How does a binder grip a surface where greasy side chains lie among charged ones and exposed backbone? That is the problem at this site on the G domain of the GTPase Era from Corynebacterium glutamicum, where helices, a strand and loops meet. The binder is a nanobody, and both chains are numbered sequentially, without an antibody scheme. All structures and outcomes here are a model's predictions, and real binding may differ.

Target: RSGFVSFVGRPNTGKSTLTNALVGEKIAITANQPETTRHPIRGLVHRDNAQIIVVDTPGLHRPRTLLGERLNEAVKDTYADVDLIGFTVPANEKIGPGDRWILEAVRKVSPKTPILGIITKADSVSRDLVAAQLMAVHELLGGNSEVVPVSSTSGENVETLIKVMTDLLPE

Starting nanobody: EVQLVESGGGLVQPGGSLTLSCAASGFTISRYNMAWYRQAPGKKRELVAGIFRYGYTYYADSVKGRFTISRDNAKNSVYLQMNSLRAEDTAVYYCAASSRSWFGADTPDYWGQGTLVTVSS

The two are predicted to dock like this:
């Protein structure tokens, strides 16, 4: 019940805030970001019988650059070691071509890696709009992926997200 | 065996109210998205209301403000409160459950048998 997770999505979808919220119960890791030259580790989430290692994917913060013939080498190395991809879409922004381009790029590079939908900033809009975004993200991902709405600032569903990610990681 | 059993349908006058119930057996609804669909004679089955396992709700525009979906995981049941009923709400209402996806993109995992609601003077 341990593995590597990478969060992907358009810029400003709340990936860093989400990472900080996930590792908030392990403050020492967030405060002691190691200088690593190979695979930047953003955080570690410890639970009973589970360990989630969150890694950084620099090239995926620029969705239009992911539509080139090939991802840069750092991004490819990250995906080769990743057990789960968290696809982030903010609750307060419409799904558009940038989201579709990232999804297509990720599926080309890591076709066997499961993708989990994550709606960030769920506290920033009405609950009706969160429900609409849940429907839209399910449609985007093709209906075979779970989608979890979270609020990193309020903590809503953060523990639920950890449980869902744990269930999708290798035993 | 898995079952969804609807109840509470019947004849009601326009402007009236009705509460539908859906009792689940053979599985626990706590990890499921639950929904109500309806099918009027000669029409396609349509999504009316849904409630995610996370508690967020969805309503079709035609029923928003009049219908309220709720769930009671302890009783393994889902409810649809229908107020201000209109003739166009006349349909067979179906309860549905899906564990992995939202209803609009996929066929639900389980369907109920349906309960008839008739809105007529």
């Amino acid at each position: 019940r341990s593995g590597f997770v990478s969060f992907v999505g358009r810029p400003n979808t709340g990936k860093s805030t989400l990472t900080n919220a996930l590792v908030g119960e392990k403050i020492a890791i967030t405060a002691n970001q190691p200088e690593t030259t190979r695979h930047p580790i953003r955080g570690l989430v410890h639970r009973d019988n589970a360990q989630i290692i969150v890694v950084d994917t620099p090239g995926l913060h620029r969705p239009r650059t992911l539509l080139g013939e090939r991802l840069n080498e750092a991004v490819k190395d990250t995906y080769a070691d990743v057990d789960l991809i968290g696809f982030t879409v903010p609750a307060n922004e419409k799904i558009g071509p940038g989201d579709r381009w990232i999804l297509e790029a990720v599926r080309k590079v890591s076709p066997k890696t499961p993708i989990l939908g994550i709606i960030t900033k769920a506290d920033s809009v009405s609950r009706d709009l969160v429900a609409a975004q849940l429907m839209a993200v399910h449609e985007l991902l093709g209906g075979n992926s779970e989608v979890v709405p979270v609020s990193s600032t309020s903590g809503e569903n953060v523990e639920t997200l950890i449980k869902v990610m744990t269930d999708l990681l290798p035993e | 065996e898995v079952q969804l059993v609807e109840s509470g349908g019947g004849l009601v006058q326009p402007g009236g109210s009705l509460t539908l119930s859906c009792a689940a057996s053979g599985f626990t609804i706590s990890r499921y998205n639950m929904a109500w669909y309806r099918q009027a004679p000669g029409k396609k089955r349509e999504l009316v209301a849904g409630i995610f396992r996370y508690g967020y709700t969805y309503y079709a525009d035609s029923v928003k403000g009049r219908f309220t979906i709720s769930r009671d995981n302890a009783k393994n049941s889902v409810y649809l409160q229908m107020n201000s009923l209109r003739a166009e709400d006349t349909a067979v209402y179906y309860c549905a459950a899906s564990s992995r996806s939202w209803f609009g993109a996929d066929t639900p995992d389980y369907w109920g048998q349906g309960t008839l609601v008739t809105v007529s003077s």

What does R53V/T57S do in the binder's CDR2, where R53 forms a salt bridge with target E146 and T57 grazes target D128 and A131?

By the model, binding is about as likely as before, so the starting design stays. V53 has no lasting contact, but hydrogen bonds appear elsewhere, to target R127, E156 and N144, perhaps offsetting the lost bridge.

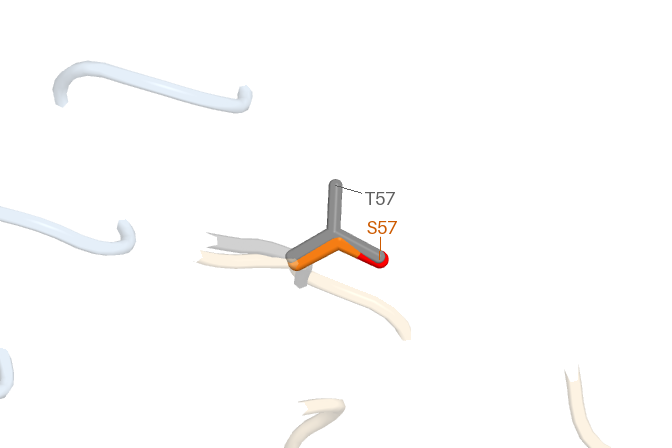
T57S, old side chain gray and new orange, with no target residue (blue in other close-ups) near enough to draw. In every panel, a dashed line is a polar contact in that particular model; the text follows the consensus of the predictions, so the two can differ.

What about Y54W/S101G? Binder Y54 hydrogen-bonds to target E146 and lies against V148, P149 and T160, while S101 in CDR3 bonds to the target's G143 backbone.

The model finds this design more likely to bind, and it becomes the current lead. W54 keeps the packing, adds L134 and trades the E146 bond for one to the V147 backbone. G101 bonds backbone to backbone with target S145. A broader ring and a more flexible loop may both help.

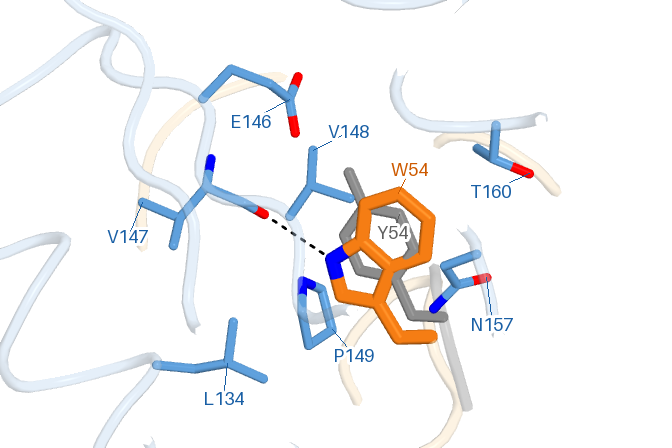
Y54W among target L134, E146, V147, V148, P149 and T160.

How does Y56I/W102G/F103L fare? Binder Y56 covers target R127, V130, A131, L134 and P149, W102 meets M135 and H138, and F103 has no regular partner.

It is predicted less likely to bind. I56 keeps the tyrosine's contacts, G102 bonds through its backbone to H138, and L103 reaches M135. However, binder F52 loses M135 and G101 loses its S145 bond, which may outweigh those gains.

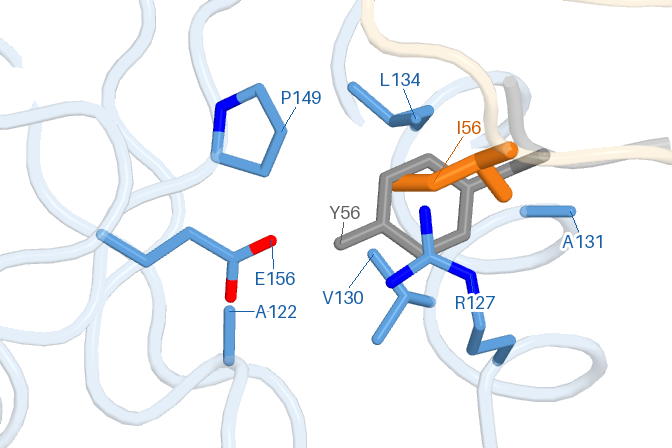
Y56I beside target R127, V130, A131, L134 and P149.

What comes of T57A/S98I/G104F, when binder T57 only brushes target A131 and neither S98 nor G104 holds a contact?

Binding becomes more likely in the model, and all three changes join the current lead. F104 settles against target M135, whose flexible, sulfur-containing side chain suits aromatic rings. Binder F52 gains H138, W102 gains E139, and the G55 backbone bonds to R127. A57 and I98 add no contacts, though their share cannot be separated from that of F104.

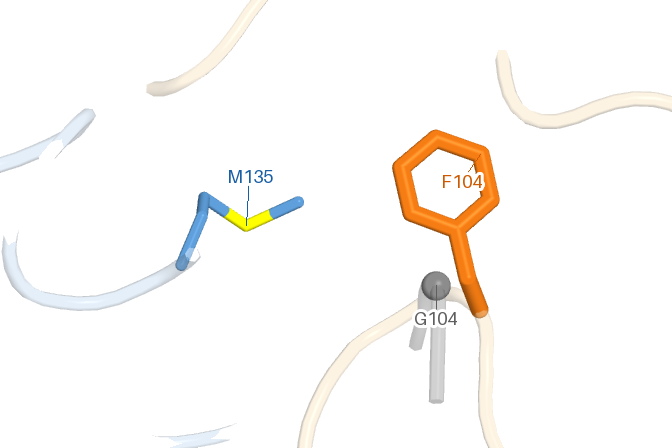
G104F next to target M135.

And Y56I/D106Y? Binder Y56 still spans the target's R127 to L134 helix face and P149, while D106 now has no stable contact.

This design is far less likely to bind, by the model, which cannot place it reliably. There are therefore no new contacts to explain the drop.

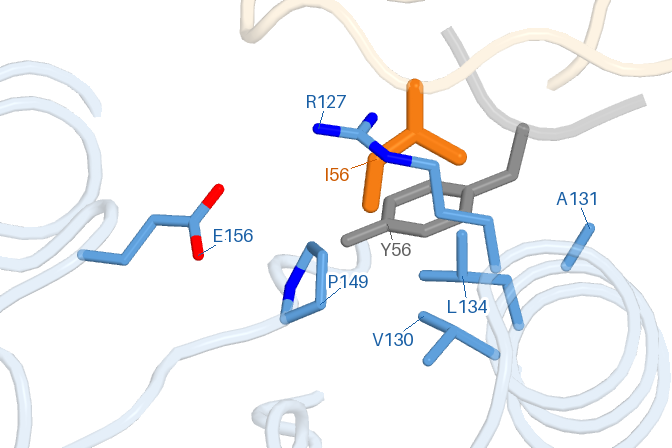
Y56I with target R127, V130, A131, L134 and P149.

What happens with F52E/Y58V, given that binder F52 rests on target L134, M135 and H138, and Y58 on M135?

The predicted chance of binding falls sharply, and no dependable arrangement emerges. Putting a charge against nonpolar side chains is probably costly, as may be shortening another partner of M135.

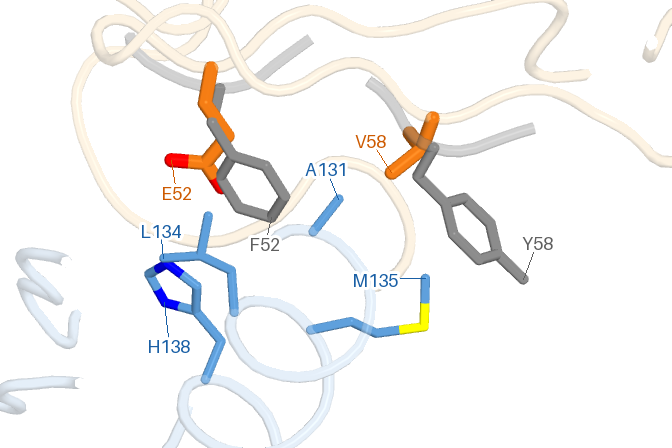
F52E/Y58V near target A131, L134, M135 and H138.

Where does W54Y/Y56I/A57T take the design? Binder W54 covers target L134, V147 to P149 and T160 and bonds to the V147 backbone, Y56 lies along the neighboring helix, and A57 skims A131.

The model rates it much less likely to bind and leaves its position uncertain. Shrinking two nearby aromatic residues together may remove too much of CDR2's contact surface.

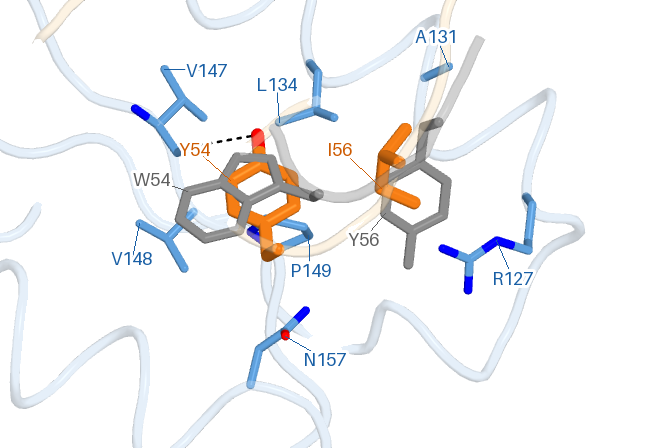
W54Y/Y56I with target R127, A131, L134, V147, V148 and P149.

What of Y56G/A57T/W102F, with binder Y56 and A57 placed as before and W102 against target M135, H138 and E139?

Binding is computed to be far less likely, with no trustworthy complex. Stripping away the side chain at 56 is a plausible cause, but the other changes could contribute.

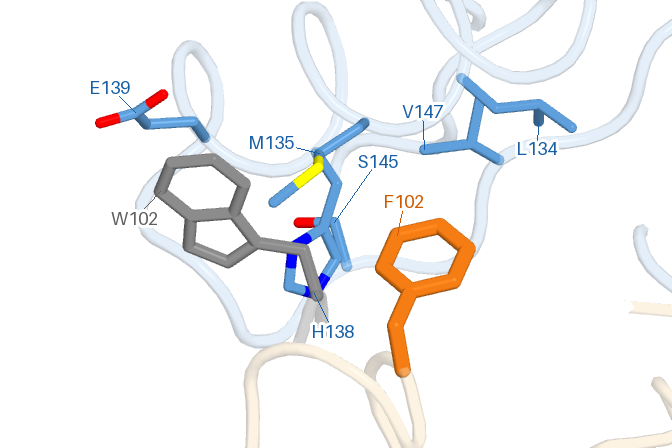
W102F beside target M135, H138 and E139.

How does R31T/Y56I/W102G compare? R31 in CDR1 forms a salt bridge with target D167, binder Y56 covers the helix and P149, and W102 meets M135, H138 and E139.

It is more likely to bind, by the model, and becomes the current lead. T31 gives up the bridge, I56 fits against nonpolar V130, A131 and L134, and the G102 backbone bonds to H138. Binder Y58 gains A131 and A132, and F104 gains H138. Y56I/W102G lost ground earlier alongside F103L, so context matters: perhaps F104, absent then, now fills in for the tryptophan.

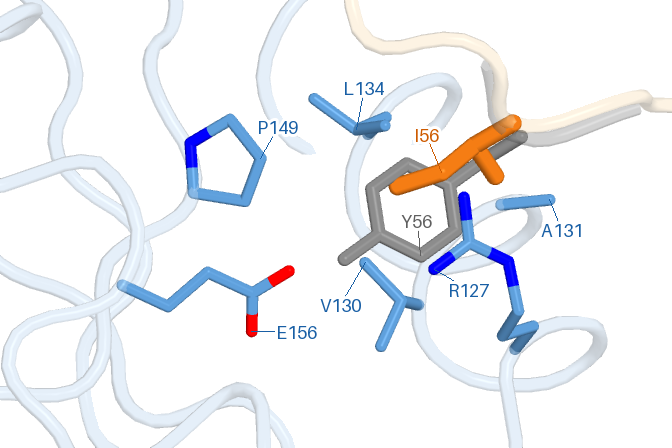
Y56I facing target R127, V130, A131, L134 and P149.

What follows from G55W/S99F/G102S? The two binder glycines bond through their backbones to target R127 and H138 respectively, and S99 just reaches E146.

Predicted binding is less likely. Both hydrogen bonds vanish, W55 finds no partner, and F99 only grazes N144. S102 touches M135 and H138, but binder F52 loses H138. Glycine may allow backbone shapes that these replacements disfavor.

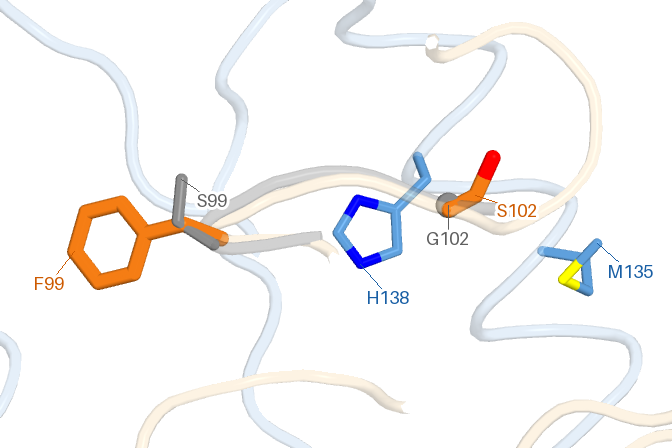
G102S and S99F with target M135 and H138.

What does I56G/A57T/F104G do, when binder I56 contacts target V130, A131 and L134, A57 brushes A131, and F104 covers M135, H138 and E139?

The model makes binding far less likely, and the nanobody shifts. G56 loses the helix, G104 bonds to the target's G143 backbone, and binder F52 leaves M135 and H138 for E146. New polar links to target E146 and D167 apparently cannot replace the nonpolar packing.

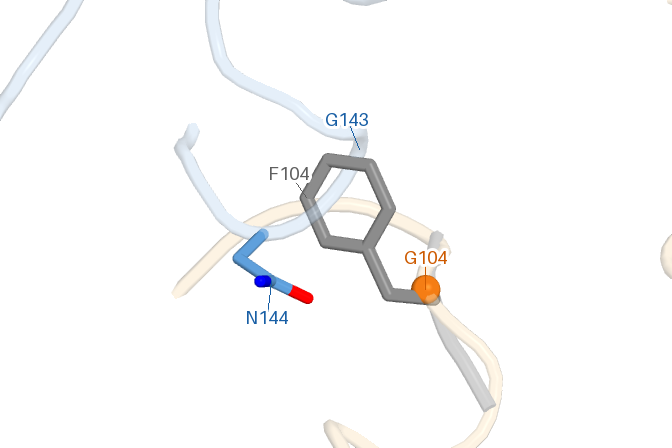
F104G near target G143 and N144, with the old binder laid onto the new pose.

And W54Y/F103L/F104Y? Binder W54 sits on target L134, V148, P149 and T160, F103 on M135, and F104 on M135, H138 and E139.

This design is much less likely to bind in the prediction. Y54 retains the V147 backbone bond but loses V148 and T160, while L103 and Y104 touch only M135. The bond from binder G101 to S145 also goes. Chemically mild changes seem to add up to thinner coverage.

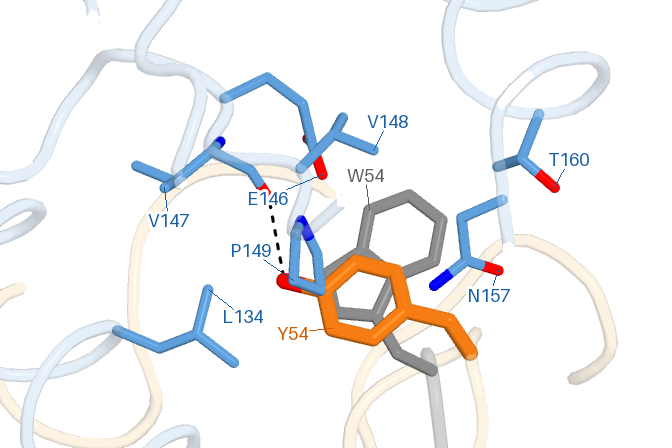
W54Y among target L134, V147, V148, P149 and T160.

What about W54Y/G102F, which alters the same binder tryptophan and the glycine bonded to target H138?

The modelled likelihood of binding drops steeply. Y54 keeps the tryptophan's partners this time, and F102 leans on M135 and H138 without the backbone bond. Binder F52 loses both those residues and Y58 loses A131, suggesting that the new ring displaces its neighbors.

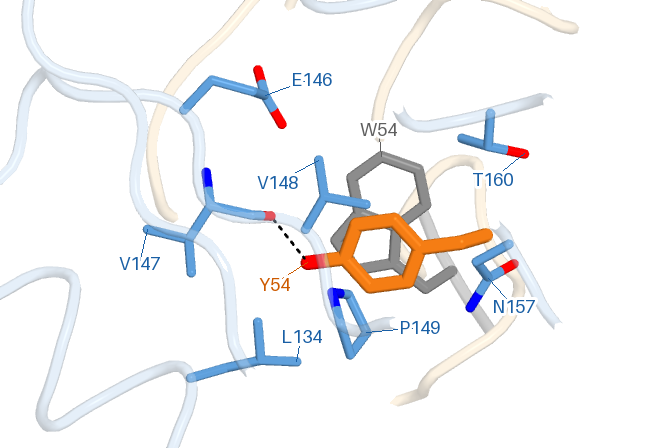
W54Y with target L134, V147, V148, P149 and T160.

How does G55D/G101A/F104R turn out? Binder G55 and G101 make backbone bonds to target R127 and S145, and F104 lies over M135, H138 and E139.

It is less likely to bind, the model says. D55 and A101 lose those bonds, although the binder's W54 backbone picks up R127. R104 leaves the helix to bond with the target's G142 backbone, probably a poor exchange for aromatic packing.

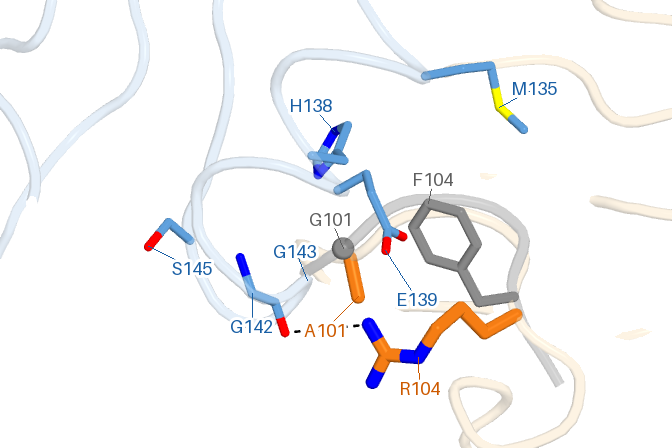
F104R and G101A near target M135, H138, E139, G142 and S145.

What is the effect of A57T/F103L, where binder A57 lightly touches target A131 and F103 rests against M135?

Binding is predicted to be far less likely, and the model settles on no reliable placement. The modest old contacts do not explain so large a fall. Every design restoring T57 has fared badly, though always with other changes.

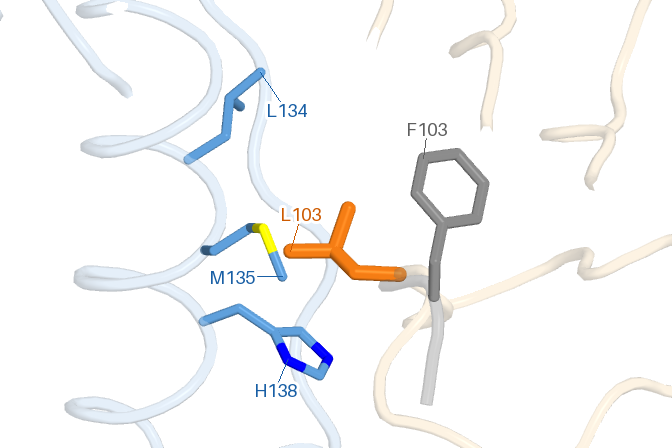
F103L by target L134, M135 and H138, with the old binder overlaid on the new pose.

What comes of G55D/S99H, with the binder's G55 backbone bonded to target R127 and S99 at the fringe of E146?

The computed chance of binding is about unchanged, and the current lead stays. D55 and H99 only graze those same partners. The R127 bond thus looks dispensable, which points to G101A or F104R in the earlier G55D design.

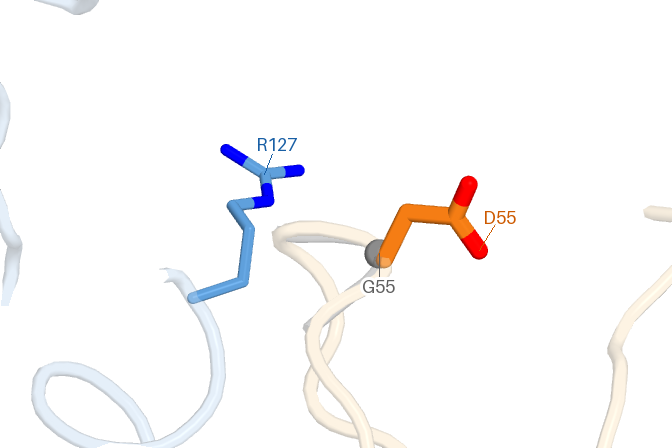
G55D beside target R127.

How does I56D/Y58W/G102N fare? Binder I56 meets target V130, A131 and L134, Y58 meets A131, A132 and M135, and G102 bonds to H138.

By the model it is far less likely to bind, with no credible docked structure. Aspartate is poorly suited to a nonpolar patch, though added bulk at 58 and 102 may also matter.

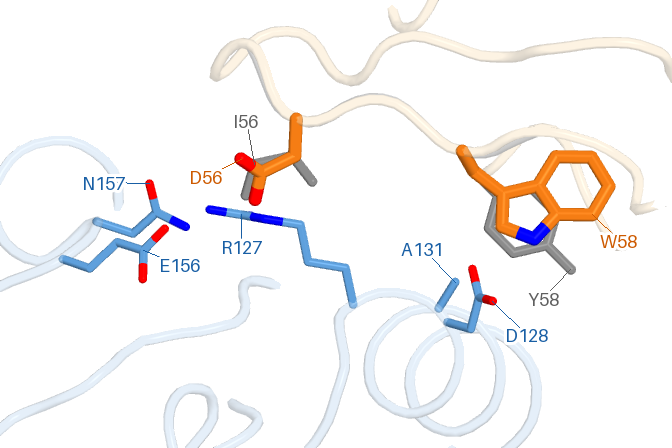
I56D/Y58W near target R127, D128, A131, E156 and N157, with the old binder laid onto the new pose.

And G55Q/G102H, which replaces the binder glycines bonded to target R127 and H138?

The model judges binding less likely. Q55 merely brushes R127, while H102 contacts M135, H138 and E139 and hydrogen-bonds to E139. Binder F52 and F104 both lose H138, so the histidine may gain its contacts at their expense.

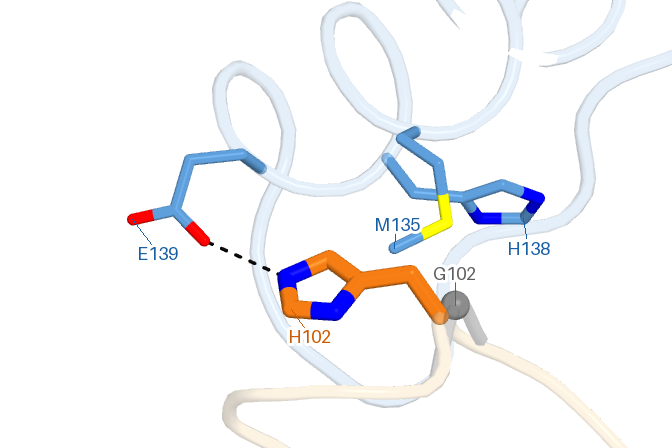
G102H against target M135, H138 and E139.

Which design is best overall?

It is the one carrying R31T/Y54W/Y56I/T57A/S98I/S101G/W102G/G104F. The model finds it far more likely to bind than the start and is confident of its interface.

Final nanobody: EVQLVESGGGLVQPGGSLTLSCAASGFTISTYNMAWYRQAPGKKRELVAGIFRWGIAYYADSVKGRFTISRDNAKNSVYLQMNSLRAEDTAVYYCAAISRGGFFADTPDYWGQGTLVTVSS

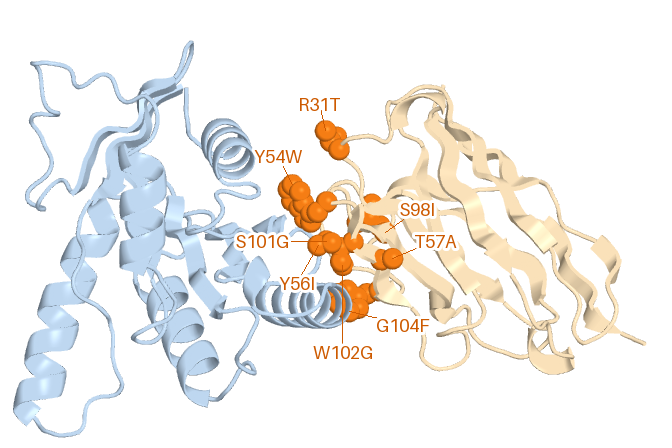
The final complex, target pale blue and binder pale orange, with side chains that differ from the start as orange spheres.

What does this target want from a binder?

The predictions favor nonpolar coverage by CDR2 and CDR3, supported by backbone hydrogen bonds. Binder F52, Y58, F103 and F104 gather aromatic rings around target M135. Tryptophan at 54 spans L134, V148, P149 and T160 while bonding to the V147 backbone. Position 56 suits a hydrophobic side chain against V130, A131 and L134, with isoleucine succeeding only in some contexts. With F104 present, glycines at 101 and 102 are favored, their backbones bonding to target S145 and H138.

The salt bridges from binder 31 and 53 appear less important, and aspartate at 55 with histidine at 99 is tolerated. The predictions disfavor designs that put charge at 52, 56 or 104, shrink W54 or F103, restore T57, or add a side chain back at 102. Because every design combines changes, each of these preferences remains an inference.